The target is the ATP synthase F1 complex delta/epsilon subunit N-terminal domain-containing protein from Candidatus Purcelliella pentastirinorum.

Target sequence: MLNLNIFGFENNFSFNNILKIYVMSFYGELCIYPNHSPLLVYVKSGIVLYDNKKQFFISKSLLEIKKNIVTVFTDIIKYDFNINIFSIKFFCK

Starting nanobody, numbered sequentially along the chain: QVQLVESGGALVQPGGSLRLSCAASGFTFSSYMLRWYRQAPGKEREWVAGMIVALERTSYEDSVKGRFTISRDDARNTVYLQMNSLKPEDTAVYYCNVLASFQYWGQGTQVTVSS

All structures and outcomes here are predictions from a structural model, and none has been verified by measurement.

The first design, M51->T + I52->T in the binder's CDR2, scores below the starting nanobody, which remains the parent. Originally, I52 packs against the target's F9, F73 and T74, while M51 only grazes F9. The mutant has no reliable modelled pose. Putting a smaller, more polar residue against the aromatic rings at position 52 is a plausible cause, but the two mutations are not tested separately.

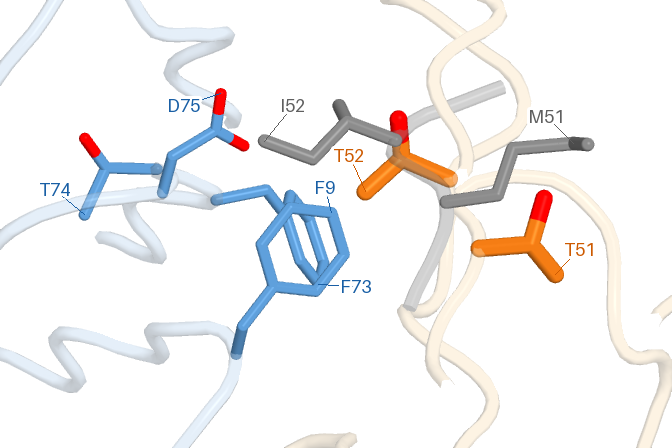
M51->T + I52->T, with old side chains in gray, new ones in orange and target residues F9, F73, T74 and D75 in blue. Dashes in these pictures mark polar contacts in a single prediction; the text follows the consensus of the predictions, so the two can differ.

Y32->I, in CDR1, is predicted to be deleterious and is dropped. The parent's tyrosine lies against the target's L62, E64 and F73 and hydrogen bonds to E64. Isoleucine has neither the ring nor the hydroxyl, but the model cannot place this mutant with confidence, so the contacts do not reveal what matters.

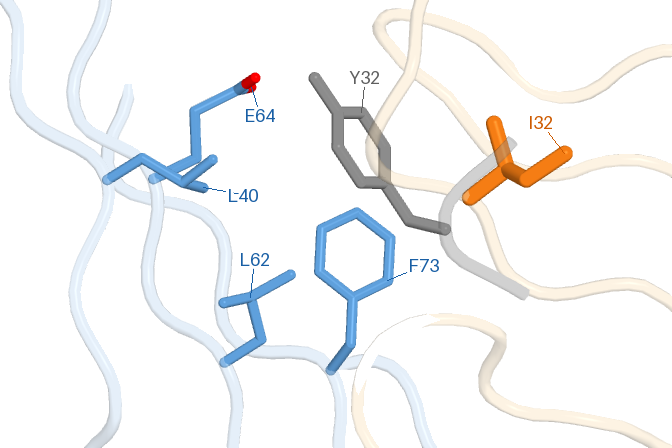
Y32->I beside target residues L40, L62, E64 and F73.

Y32->V is predicted to be neutral, and the parent stays. Valine gives up the tyrosine's contacts with target L62 and E64 and just brushes F73. Elsewhere, binder M33 gains packing on target F7, and binder L55 loses it on target K60. The tyrosine's contacts appear dispensable here, which leaves the result with the chemically similar isoleucine unexplained.

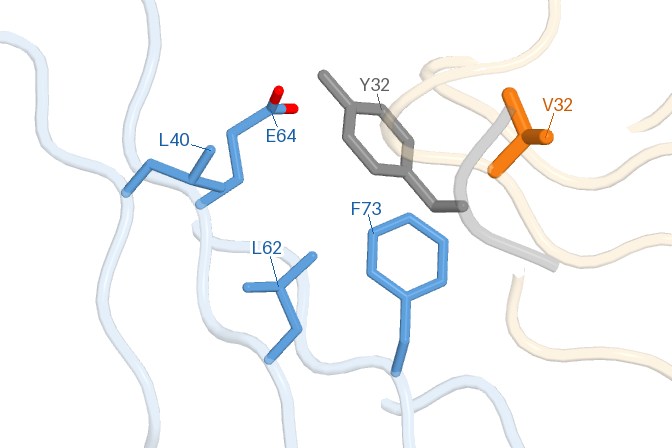
Y32->V with the target's L40, L62, E64 and F73.

With I52->Y, predicted affinity is lower, and the mutation is discarded. In the parent, the compact isoleucine fits against the target's F9, F73 and T74. No dependable pose emerges with tyrosine. An aromatic ring can pair well with phenylalanines, but this one may need more room than the site offers.

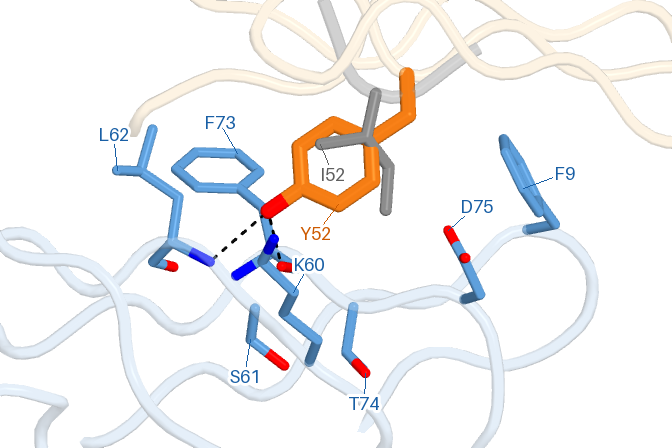
I52->Y among target residues F9, K60, S61, L62, F73, T74 and D75.

The modelled interaction gets weaker with L55->I in CDR2, so leucine stays. It rests on the target's Y42, K60 and S61, whereas the isoleucine design has no well-defined binding position. These side chains are equal in size and similarly hydrophobic, which points to shape: isoleucine branches closer to the backbone and may not suit the loop or the surface it meets.

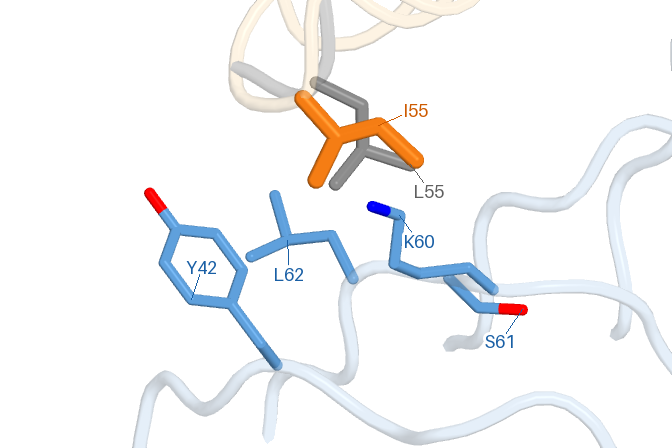
L55->I near the target's Y42, K60, S61 and L62.

Y32->S scores level with the parent and is not carried forward. In place of the tyrosine's packing and hydrogen bond, serine makes only a glancing contact with target F73. Its binder neighbour S31 takes over hydrogen bonding to target E64. Binder M33 also reaches target F7, and binder L55 trades target K60 for L62. As with valine, adjustments nearby seem to make up for the missing ring.

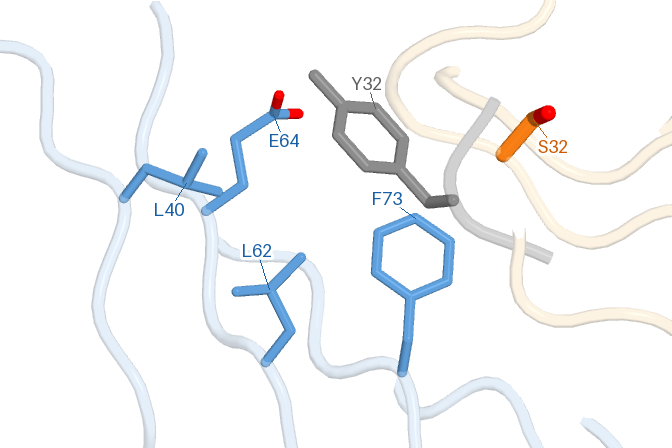
Y32->S alongside target residues L40, L62, E64 and F73.

L99->Q, in CDR3, is predicted to be beneficial, and this design becomes the parent. Leucine packs on the target's F7 and F73. Glutamine keeps F7, leaves F73 and hydrogen bonds to the target's N12, an amide that makes a natural partner for its own. That bond may explain the gain, which comes even though binder Y32 loses its contacts with target E64 and F73.

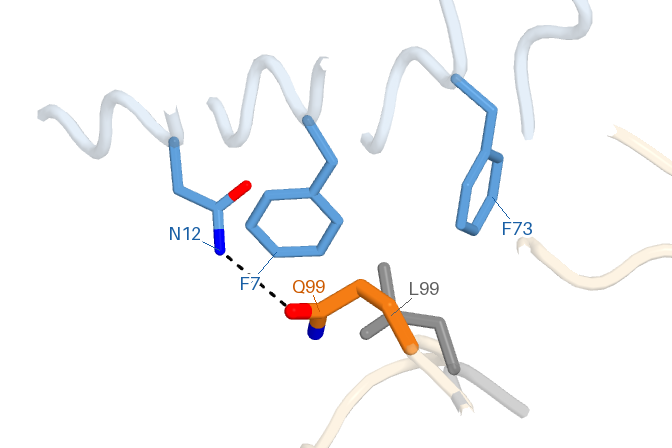
L99->Q with target residues F7, N12 and F73.

Predicted affinity is much lower with M33->F in CDR1, and the mutation is rejected. The methionine lies across the target's G8, F9 and F73, and replacing it leaves the model without a credible pose. A flexible, unbranched chain can follow the contours between aromatic rings, while a rigid phenyl group probably cannot fit the same space.

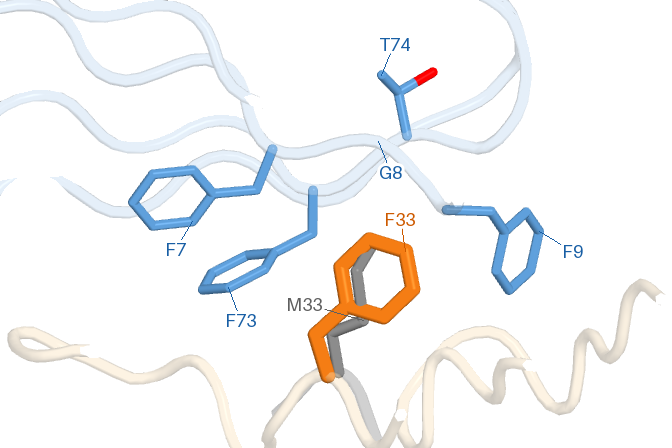
M33->F against the target's F7, G8, F9, F73 and T74.

S59->R, in CDR2, makes the modelled interaction stronger and is carried forward. Serine only packs on target F9. Arginine preserves that contact and adds salt bridges to the target's E10 and D75. Its long chain can lie along the ring while its positive tip reaches the acidic groups, a match of shape and charge that likely accounts for the improvement.

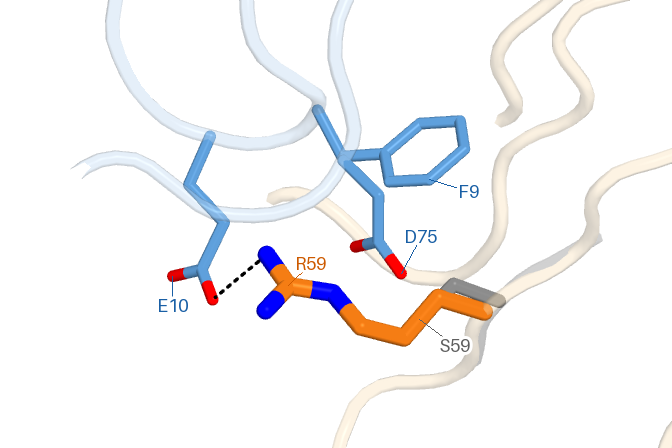
S59->R beside target residues F9, E10 and D75.

The design with R57->Y, also in CDR2, scores above the parent and replaces it. R57 packs on the target's F9 and D75 and forms a salt bridge with D75. Tyrosine packs on the same residues and hydrogen bonds to D75 instead. Binder R35 also regains packing on target F9, and the framework's Y37 regains its hydrogen bond to the F9 backbone. With binder R59 already pairing with D75, a ring with a hydroxyl may be more useful here than another positive charge.

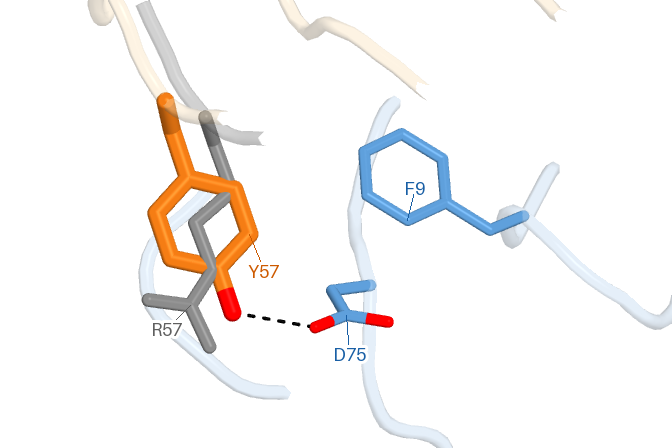
R57->Y with the target's F9 and D75.

Q99->A + F102->S, both in CDR3, is predicted to be helpful, and the pair joins the parent. Alanine gives up the glutamine's hydrogen bond to target N12 but packs on both F7 and F73. F102 has no consistent contact with the target, and the serine replacing it only skims F7, while binder Q103 now packs on that ring. Smaller side chains may let the loop settle closer, though neither mutation can be credited alone. The bond from position 99 to N12 is evidently not required.

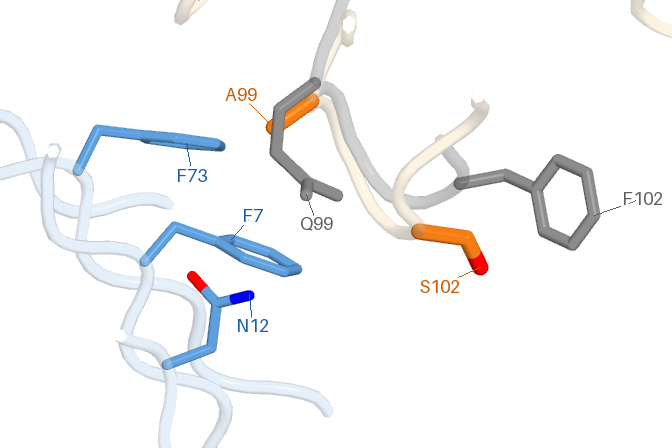
Q99->A + F102->S near target residues F7, N12 and F73.

Y32->K + L55->A gives lower predicted affinity and is set aside. In this parent, Y32 packs on the target's L40, L62 and F73 and hydrogen bonds to E64. Lysine retains the packing and forms a salt bridge with E64. Alanine at 55 loses the leucine's contacts with target K60 and S61 and scarcely reaches Y42. Since position 32 tolerates valine and serine in an earlier parent, the lost leucine packing is the likelier cause, although this design does not isolate it.

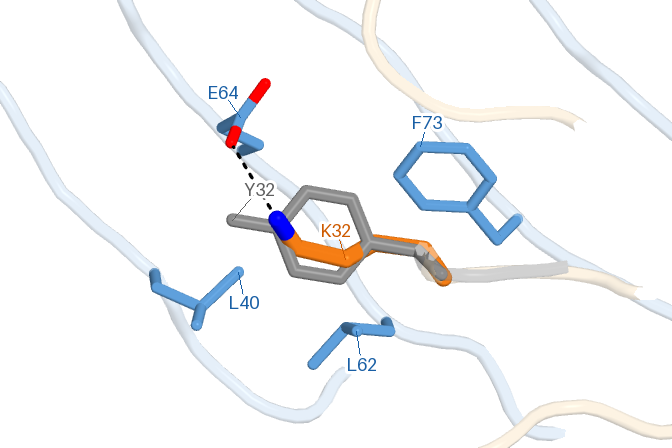
Y32->K, one mutation of the pair, with target residues L40, L62, E64 and F73.

I52->L is predicted to be harmful, so isoleucine is retained. Leucine packs on the same target residues, F9, F73 and T74, and the differences appear around it. Binder A54 loses contact with target L62, and binder Y57 loses its hydrogen bond to target D75. The hydrogen bond to the target's F9 backbone passes from binder Y37 to W47. The isoleucine's particular shape may help hold its neighbours in place.

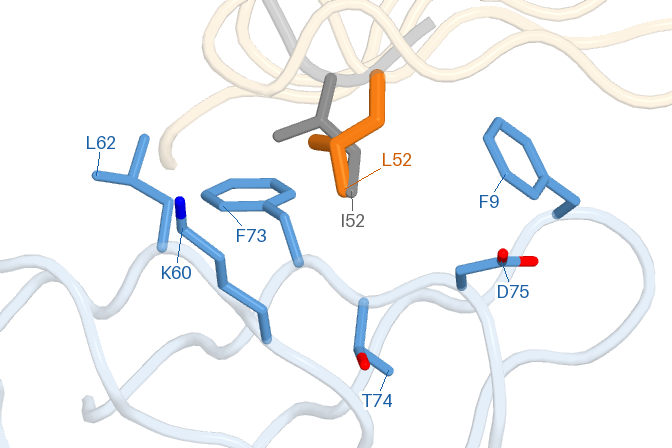
I52->L among the target's F9, K60, L62, F73, T74 and D75.

With R35->H, at the end of CDR1, the modelled interaction gets much weaker, and the parent is unchanged. Arginine packs on target F9 and hydrogen bonds to the G8 backbone and to N12. The shorter histidine keeps only the packing, and binder A99 and Q103 both lose contact with target F7. The arginine's reach and hydrogen bond donors seem to anchor this stretch of the target and keep it against CDR3.

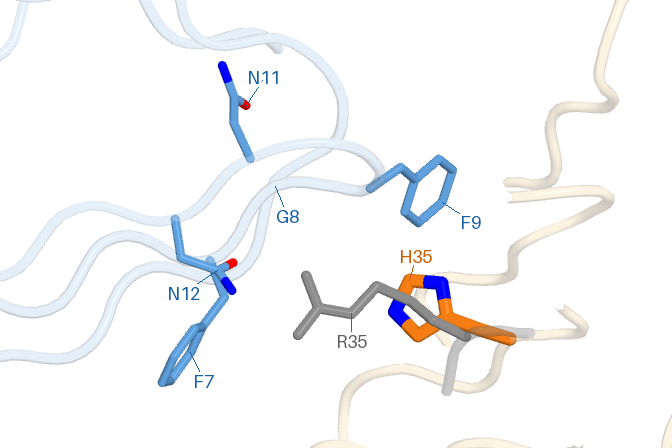
R35->H beside target residues F7, G8, F9, N11 and N12.

I52->W scores far below the parent and is not kept. The isoleucine's packing on target F9, F73 and T74 gives way to a complex the model cannot resolve with confidence. Tryptophan is probably too bulky, as tyrosine may be. Taken with the leucine result, this suggests a site that is selective for both size and shape.

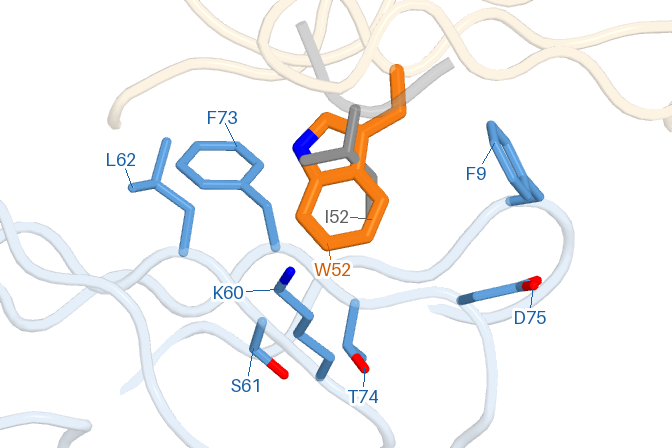
I52->W with target residues F9, K60, S61, L62, F73, T74 and D75.

R59->F + A100->W is predicted to be strongly deleterious, and both mutations are dropped. In the parent, R59 packs on the target's F9 and D75 and forms salt bridges with E10 and D75, while A100 lightly touches target F7, T71 and F73. The mutant yields no trustworthy pose. Phenylalanine cannot pair with the acidic residues, and tryptophan may crowd CDR3, so either or both could be responsible.

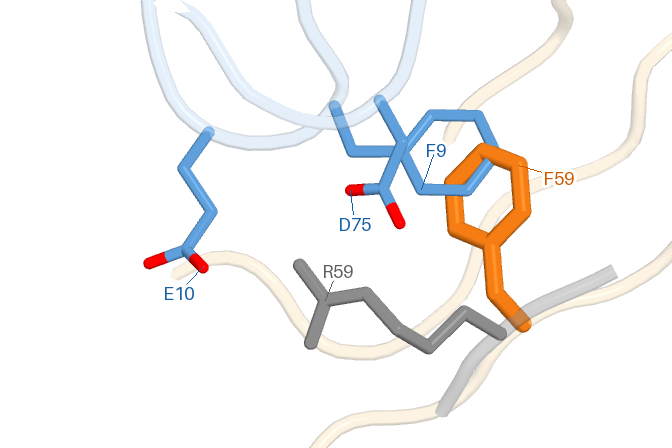
R59->F, with the variant laid onto the parent's pose, near target residues F9, E10 and D75.

Y57->R + R59->S restores the starting residues at these positions and weakens the modelled interaction, so the parent stands. R57 still packs on target F9 and D75 and swaps the tyrosine's hydrogen bond to D75 for a salt bridge. S59 keeps only F9, losing the salt bridges to E10 and D75. Binder I52 gains contact with D75, and binder W47 replaces Y37 in bonding to the F9 backbone. In line with the earlier single mutations, the positive charge seems better placed at 59, where it reaches E10 as well.

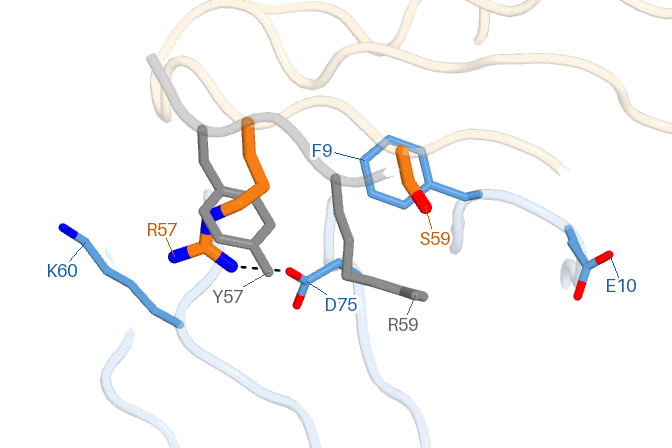
Y57->R + R59->S with the target's F9, E10, K60 and D75.

The best design overall carries R57->Y + S59->R + L99->A + F102->S. It scores far above the starting nanobody, and its predicted interface is moderately confident.

Final sequence: QVQLVESGGALVQPGGSLRLSCAASGFTFSSYMLRWYRQAPGKEREWVAGMIVALEYTRYEDSVKGRFTISRDDARNTVYLQMNSLKPEDTAVYYCNVAASSQYWGQGTQVTVSS

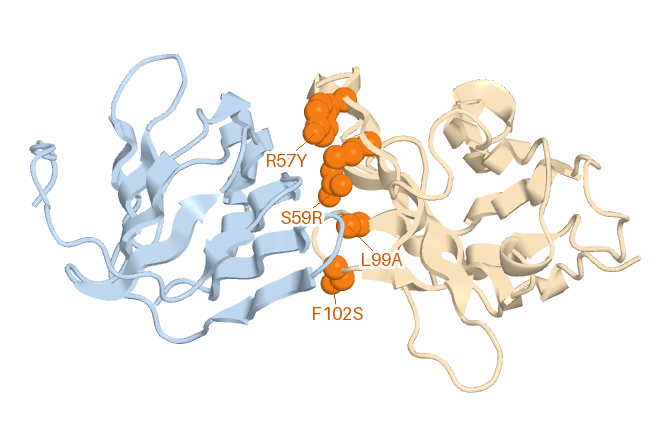
The final complex, with the target in pale blue, the binder in pale orange and side chains that differ from the start as orange spheres.

The predictions favor a binder that fits closely around the target's F7, F9 and F73 and satisfies the polar groups beside them. At the centre, they favor flexible methionine at binder position 33 and compact, branched isoleucine at 52. Arginine at 35 supplies hydrogen bonds to the target's G8 backbone and N12, while the framework's Y37 and W47 also engage F9. For the target's acidic E10 and D75, the preferred pairing is arginine at 59 with tyrosine at 57.

Leucine at binder position 55 is favored against the target's Y42, K60 and S61, next to a backbone hydrogen bond from binder A54 to Y42. In CDR3, small residues at 99 and 102 are favored as a pair, with A99 and Q103 meeting target F7. Position 32 is more permissive, accepting valine or serine in the starting design, though not isoleucine.

The predictions argue against aromatic rings at binder positions 33 and 52, histidine at 35, and combining phenylalanine at 59 with tryptophan at 100. Even exchanging leucine and isoleucine at 52 or 55 lowers predicted affinity, so side-chain shape appears to matter there beyond hydrophobicity alone.